The site on this target, a DNA-binding helix-turn-helix protein from Capnocytophaga, poses a mixed chemical problem. Aliphatic side chains sit among charged and polar ones, next to a strand whose backbone offers hydrogen bonds. A binder has to cover the greasy parts without burying polar groups unpartnered.

Target sequence: MNNNEILERIKKIRNLRGVKQEYIALQMGMSQSTYSKIENGNQKLTFEVIEKIADVLNIPINHLTQKGIQIIL

Starting nanobody (VHH): EVQLLESGGGLVQPGGSLRLSCAASGRLSDFDILAWFRQAPGKERELVSEIMSDGLRVYADSVKGRFTISRDNSKNTLYLQMNSLKPEDTAVYYCNAARRRRSRSREYWGQGTLVTVSS

Here is the predicted structure of the unmutated complex.
């Protein structure tokens, strides 16, 4: 998957879980505005960041990175 | 140590239905992720569906709308309802349970049950 597809999946899962950007930013040790730039594609999305987001959301990393799956609540 | 045992496989015509069951010797509620995988002859094992302890479900695109994962904690059993079966669904189906979402350490596998879809 490309970075834009990964970012869309992050947003989807965060919304499905009812988690705010502020909470994820706090858990990652950054400001909410910095997290928002990452989630909106205005800052580089590294594999380390993806791993940390998956950990905060308590999901396997392949939920964010794997092609050919659908995630529903 | 947890043991997983699949059942419900068999031969079915295209368009038919089967329900797979996975019985566990330990409590399924102790696992964060319960899943079905399948492996067709000459292919790598692939994820079919997952159900997570918080209610999230995952389906492979190839089975979405036809397969439904579920569990019954009172019977300590994971299910896969397979409808509108196609020859492409022919595979050995495996039950999988994992305690940790991130590392997948402490995961367990069943021995598999064969599903054959043929006219």
């Amino acid at each position: 998957m490309n970075n834009n597809e990964i970012l869309e999946r992050i947003k989807k899962i965060r919304n499905l879980r009812g988690v705010k950007q502020e909470y994820i930013a706090l858990q990652m040790g950054m400001s909410q505005s910095t997290y928002s730039k990452i989630e909106n594609g205005n800052q580089k999305l590294t594999f380390e960041v993806i791993e940390k987001i998956a950990d905060v959301l308590n999901i396997p990393i392949n939920h964010l990175t794997q092609k050919g799956i659908q995630i529903i609540l | 140590e947890v043991q997983l045992l699949e059942s419900g496989g068999g031969l079915v015509q295209p368009g038919g239905s089967l329900r797979l069951s996975c019985a566990a010797s330990g409590r399924l509620s102790d696992f964060d992720i319960l899943a079905w995988f399948r492996q067709a002859p000459g292919k790598e094992r692939e994820l079919v569906s997952e159900i997570m302890s918080d209610g999230l479900r995952v389906y492979a695109d190839s089975v979405k709308g036809r397969f439904t994962i579920s569990r019954d904690n009172s019977k300590n059993t994971l299910y896969l309802q397979m409808n509108s079966l196609k020859p492409e669904d022919t595979a050995v189906y495996y039950c999988n349970a994992a305690r940790r979402r991130r590392s997948r350490s402490r995961e367990y596998w069943g021995q598999g049950t064969l599903v054959t879809v043929s006219s």

All structures and binding outcomes here are computational predictions, not experimental measurements. Numbering is sequential along each chain, and substitutions always refer to the nanobody.

The starting design, our initial lead, pairs backbone to backbone through Arg57, Tyr59 and Asp61 with the target's Ile72, Gln70 and Gly68, respectively.

## Design 1

Honestly, the I33P+G55L mutant looks like a step backward in the model. CDR1 Ile33 rests on the target's Pro60, and CDR2 Gly55 grazes its Ile72 and Leu73. The variant has no reliable pose. Both substitutions restrict the backbone, which may distort these loops.

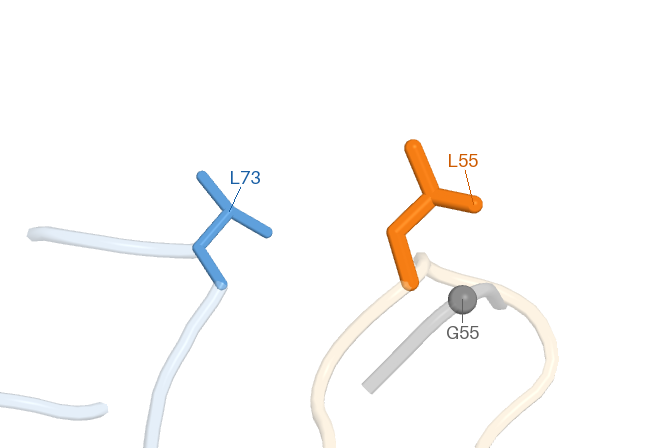
G55L near the target's Leu73, with the old side chain gray, the new one orange and target residues blue. Dashes in these pictures mark polar contacts in a single prediction; some don't hold up in repeat predictions, and the text doesn't count them.

## Design 2

V58T+R102N is predicted to weaken binding greatly, and the complex is uncertain. CDR2 Val58 lies against the target's His63 and Ile69, while CDR3 Arg102 only brushes its Asp55. Threonine keeps valine's shape but may put a hydroxyl where a methyl is preferred.

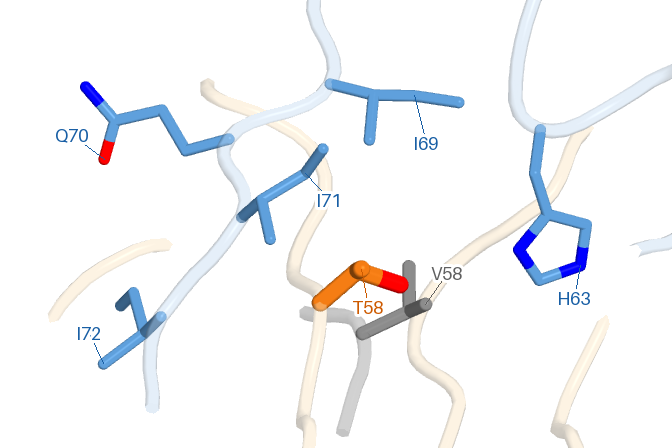
V58T beside the target's His63 and Ile69.

## Design 3

The M52F change seems to hurt predicted binding badly. In the lead, CDR2 Met52 covers the target's Ile59, Pro60 and His63. Phenylalanine is also hydrophobic, yet yields no dependable pose, so contacts cannot explain the loss.

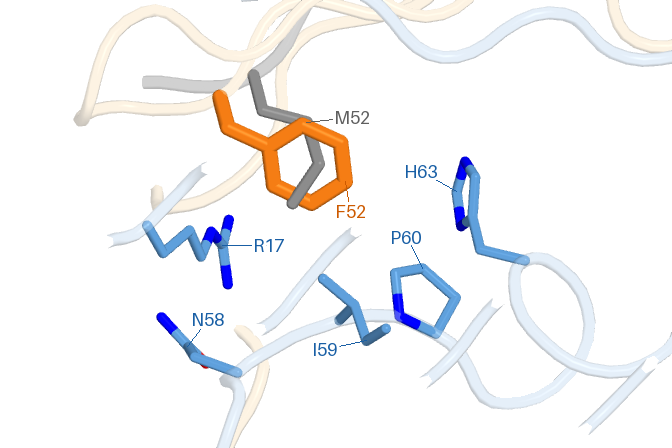
M52F near the target's Ile59, Pro60 and His63.

## Design 4

Versus the current lead, the L56W variant is predicted to be the weaker binder. CDR2 Leu56 touches the target's Ile71, and with tryptophan the model cannot place the nanobody reliably. The rigid indole may fit this spot poorly.

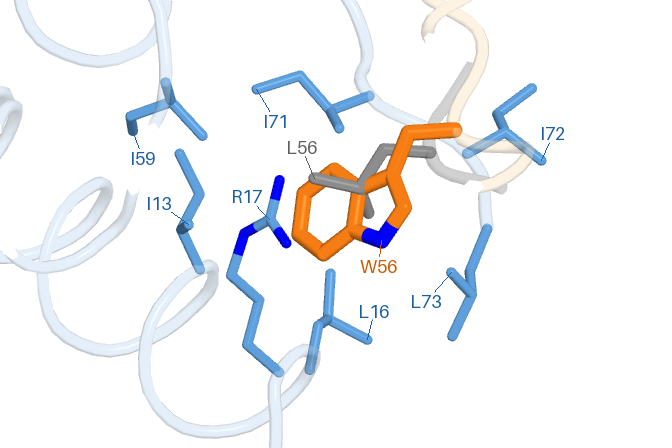
L56W near the target's Ile71.

## Design 5

The L56R+R57L+R101P mutant looks like a big step backward in the model, with no trustworthy complex. It puts charge where Leu56 meets the target's Ile71, alters strand-pairing Arg57, and replaces CDR3 Arg101, which skims the target's Ile59 and Pro60. These effects cannot be separated.

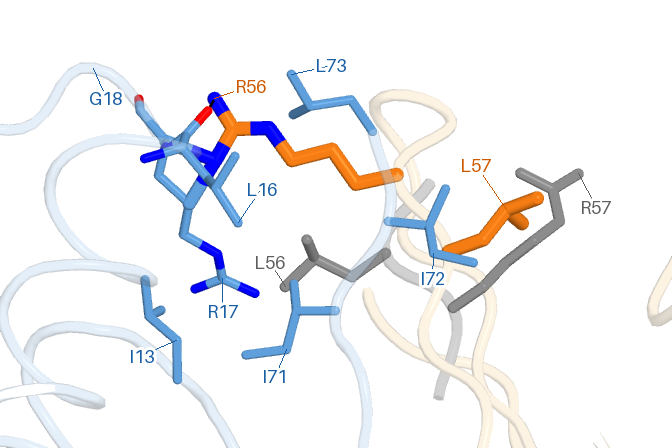
L56R and R57L near the target's Ile71 and Ile72.

## Design 6

L56I+R57S+Y59Q is expected to weaken binding. All three positions face the target's strand, where Tyr59 both pairs with Gln70 and leans on Ile72. Losing that ring may matter, but the variant's pose is too uncertain to tell.

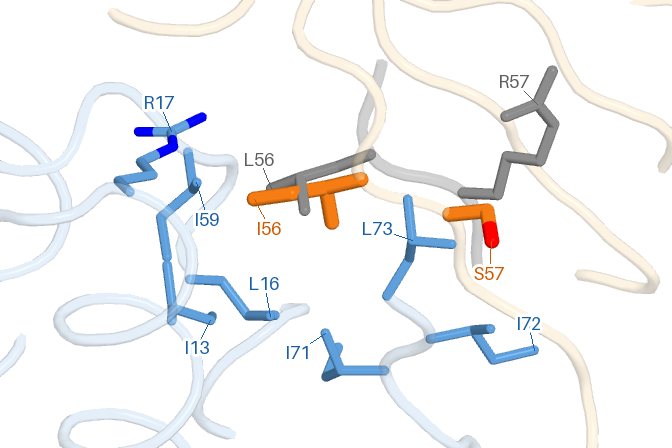
L56I and R57S beside the target's Ile71 and Ile72.

## Design 7

The E50S+D54S+R57L change seems to help predicted binding greatly, and becomes the current lead. In CDR2, Ser50 keeps the hydrogen bond to the target's His63, Leu57 keeps the backbone pairing with its Ile72, and Ser54 gives up the salt bridge to its Arg17.

The pose shifts. CDR1 Asp32 takes over that salt bridge and hydrogen-bonds to the target's Asn58. The nanobody's Ile33 reaches the target's His63, while Met52 leaves its old patch and lies against the target's Arg17. Shedding charged side chains may allow better seating, though no substitution is isolated.

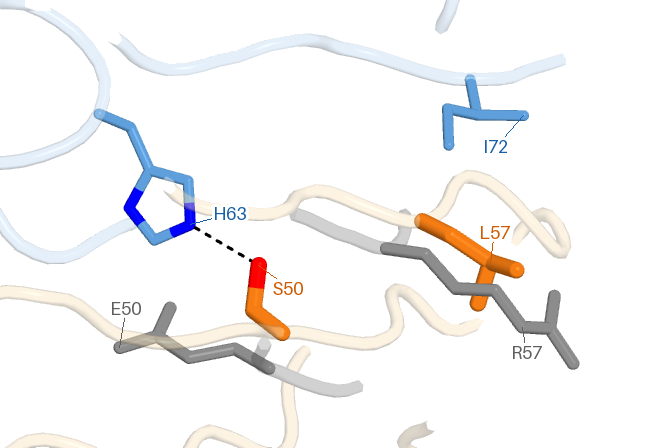
R57L and E50S with the target's Ile72 and His63.

## Design 8

Versus the current lead, the M52F+S54D+L57R variant is predicted to be much the weaker binder. Phe52 returns to the target's Ile59, Pro60 and His63, Asp54 reclaims its Arg17, and Arg57 still pairs with its Ile72. The nanobody's Asp32 loses both polar links. This resembles the starting arrangement, which appears less favorable.

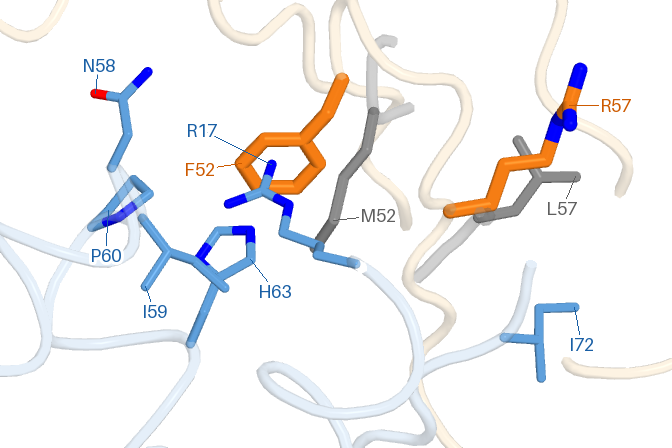
M52F and L57R with the target's Ile59, Pro60, His63 and Ile72.

## Design 9

Honestly, the L57V+R100V mutant looks like a major setback in the model. Leu57 pairs with the target's Ile72 through its backbone, and CDR3 Arg100 only grazes the target's Asn58. Those contacts do not explain why the variant lacks a convincing pose.

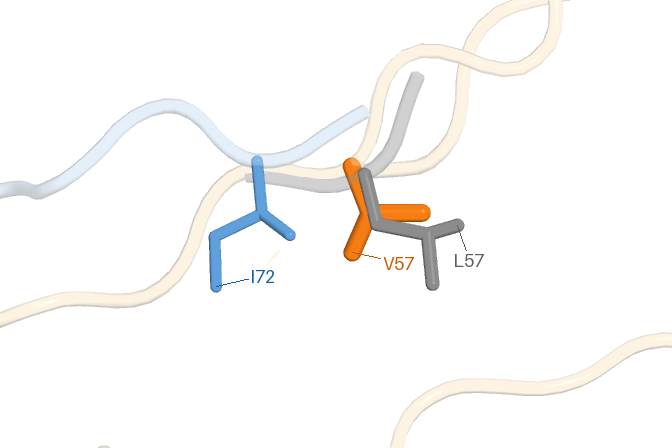
L57V opposite the target's Ile72.

## Design 10

S50E+L57Y+V58L is predicted to weaken binding sharply, leaving the pose unresolved. Ser50 and Val58 both meet the target's His63, and Leu57 pairs with its Ile72. Enlarging both neighbors of the histidine may crowd it.

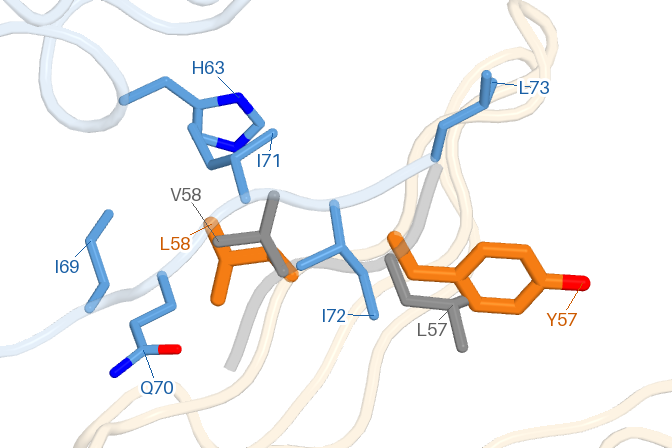
V58L and L57Y near the target's His63, Ile69 and Ile72.

## Design 11

The L56M change seems to do nothing to predicted binding, so the lead stays. Leu56 now touches the target's Leu16 and Leu73, and methionine keeps both while reaching its Ile71. The extra contact may just offset the cost of ordering a flexible side chain.

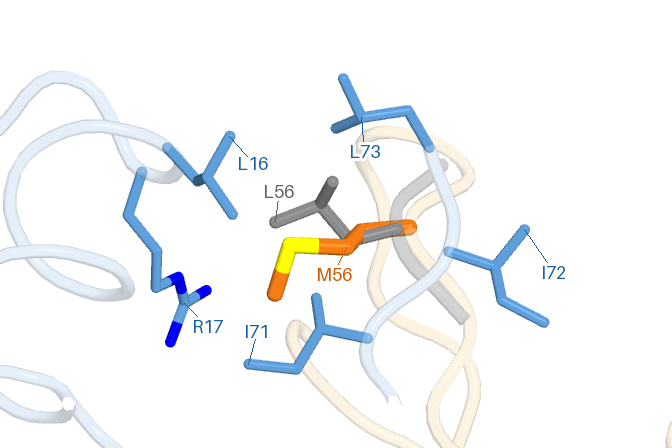
L56M among the target's Leu16, Ile71 and Leu73.

## Design 12

Versus the current lead, the Y59W variant is expected to bind far more weakly. Trp59 retains the backbone bond to the target's Gln70 and the contact with its Ile72. Elsewhere, the nanobody's Asp32 loses the target's Arg17, and framework Phe37 loses the target's Pro60. The different ring seems to unsettle the wider interface.

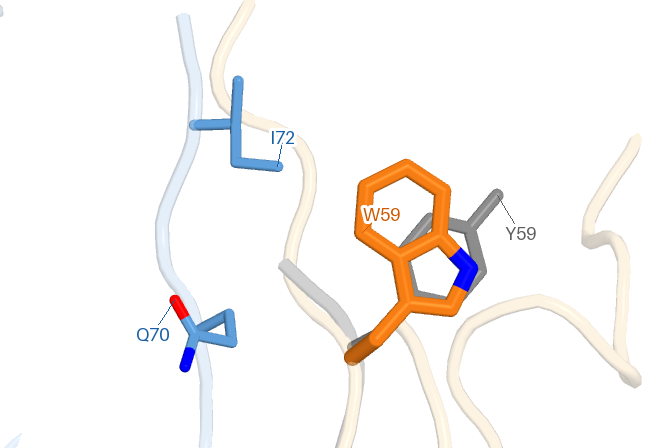
Y59W beside the target's Gln70 and Ile72.

## Design 13

The L56I mutant looks like an improvement in the model, and becomes the current lead. Ile56 keeps the target's Leu16 but lets go of its Leu73, while the nanobody's Asp32 and Ser105 make new contacts with the target's Asn58. The benefit may come from overall seating, since local contact shrinks. Design 6 included this substitution, but with different companions and a different parent.

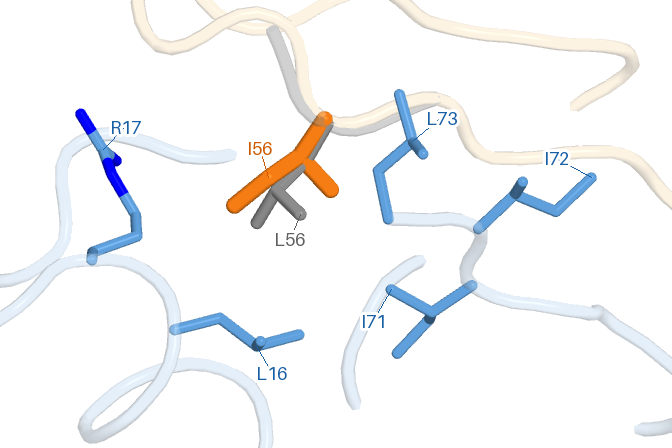
L56I near the target's Leu16 and Leu73.

## Design 14

I33D+I56L+L57R is predicted to weaken binding severely, and no clear pose emerges. Besides reversing two retained CDR2 substitutions, it puts a carboxylate where Ile33 covers the target's Ile59, Pro60 and His63. Burying charge on that largely nonpolar patch is plausibly costly.

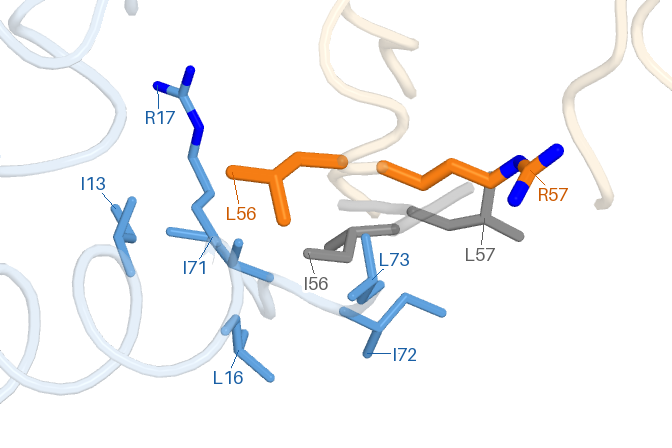
I56L and L57R near the target's Leu16 and Ile72.

## Design 15

The D32E+I56Y+N96S change seems to hurt heavily in the prediction. Glu32 bridges to the target's Arg17, where Asp32 engages its Asn58, and CDR3 Ser96 loses a faint touch on its Pro60. Tyr56 trades the target's Leu16 for Ile13, Arg17, Ile59, His63 and Ile71, hydrogen-bonding to the histidine. Meanwhile the nanobody's Phe37 leaves the target's Pro60 and Asn62, so rich local contact may come at the expense of the broader fit.

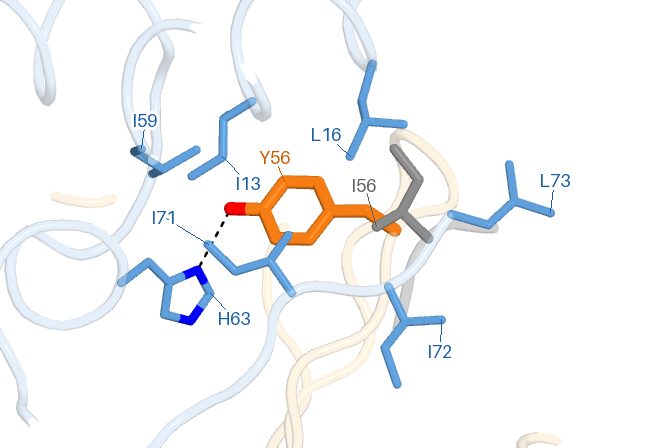
I56Y among the target's Ile13, Ile59, His63 and Ile71.

## Design 16

Versus the current lead, the L57I+Y59I+A98P variant is computed to be a far weaker binder. Both isoleucines preserve the strand pairing, and CDR3 Pro98 meets the target's Pro60. However, the nanobody's Asp32 and Ser105 lose the target's Asn58, perhaps because proline reshapes CDR3.

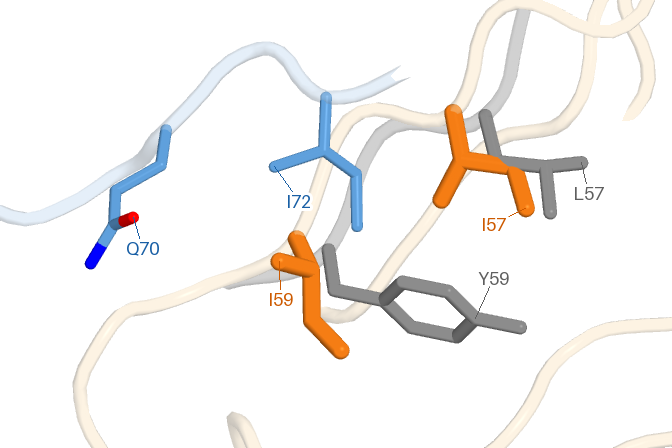
Y59I and L57I along the target's Gln70 and Ile72.

## Design 17

Honestly, the S50Y+R101E mutant looks like a large step backward in the model, without a credible pose. Ser50 hydrogen-bonds to the target's His63, whereas Arg101 has no lasting contact. Crowding by tyrosine is a reasonable suspect, though the charge reversal could contribute.

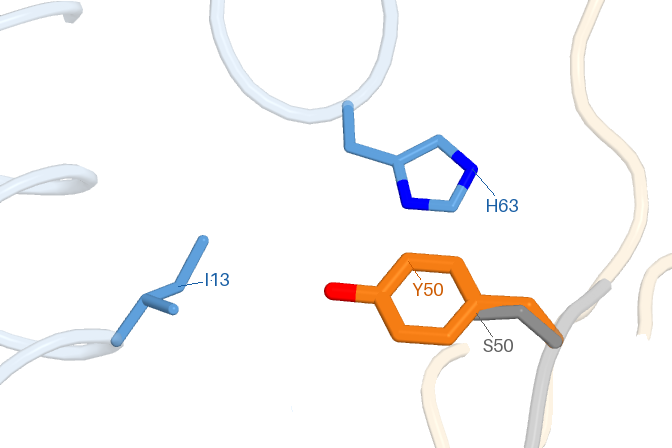
S50Y near the target's Ile13 and His63.

## Design 18

M52W+S105Y is predicted to improve binding, and becomes the current lead. Met52 touches only the target's Arg17, whereas Trp52 spans its Ile13, Arg17, Ile59 and His63. CDR3 Tyr105 exchanges serine's hydrogen bond to the target's Asn58 for one to the Ile59 backbone, and lies across the target's Asp55, Asn58 and Ile59.

The nanobody's Asp32 releases the target's Asn58, but broader burial by the rings may outweigh that, and neither can be credited alone. Position 52 evidently has room for an aromatic in this context, despite the phenylalanine results.

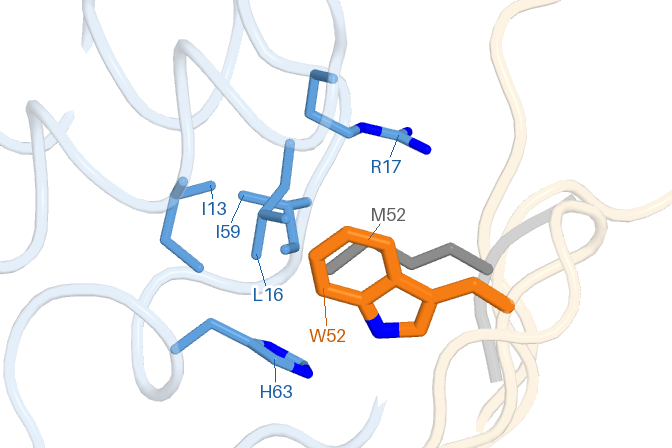
M52W among the target's Ile13, Arg17, Ile59 and His63.

## Design 19

The I56L+Y59D+E107H change seems to hurt predicted binding considerably. Leu56 adds contact with the target's Ile71, Asp59 keeps the strand contacts, and CDR3 His107 stays on the target's Pro60. The nanobody's Arg100, however, loses its salt bridge to the target's Asp55 and hydrogen bond to its Asn58. That loss, and a carboxylate beside the target's Ile72, may both contribute.

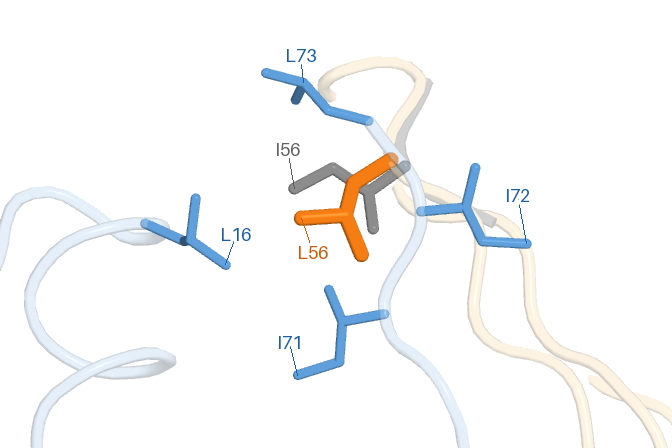
I56L near the target's Leu16, Ile71 and Leu73.

## What the target wants

The best overall is design 18, carrying E50S+M52W+D54S+L56I+R57L+S105Y. It is predicted to bind far better than the start, with a confidently modelled interface.

Final sequence: EVQLLESGGGLVQPGGSLRLSCAASGRLSDFDILAWFRQAPGKERELVSSIWSSGILVYADSVKGRFTISRDNSKNTLYLQMNSLKPEDTAVYYCNAARRRRSRYREYWGQGTLVTVSS

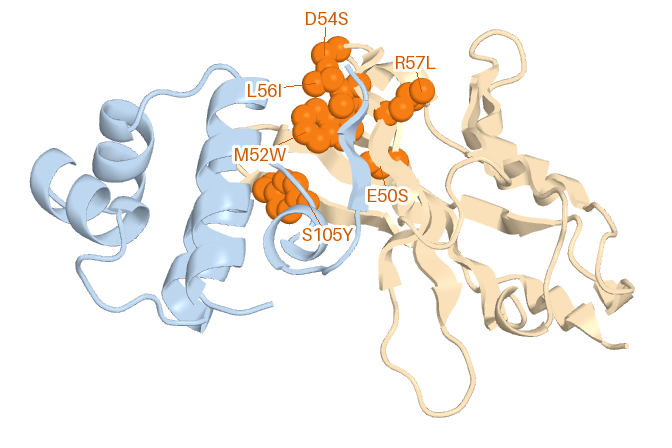
The final complex, with the target pale blue, the nanobody pale orange and side chains that differ from the start as orange spheres.

The predictions favor backbone pairing from nanobody Leu57, Tyr59 and Asp61 to the target's Ile72, Gln70 and Gly68. Pairing alone is insufficient, because several poorer designs keep it. Tyrosine is the safest choice at 59, where every design with a replacement fares worse.

Beside the strand, they favor hydrophobic cover: Ile33 on the target's Ile59 and Pro60, Ile56 on its Leu16 and Leu73, and Val58 on its His63, Ile69 and Ile71. Trp52 and Tyr105, supported only as a pair, extend that cover around the target's Ile59. Small, polar serines at 50 and 54 are favored together with Leu57, with Ser50 bonding to the target's His63. Charge appears best placed where Asp32 meets the target's Arg17 and Arg100 meets its Asp55.

The predictions argue against phenylalanine at 52 and tryptophan at 56 or 59. Less certainly, because the substitutions come in combinations, they disfavor charge at 33, 56 or 59, bulk at 50, replacing Val58 and adding loop prolines. Extra local contact is a poor guide unless the rest of the modelled interface holds.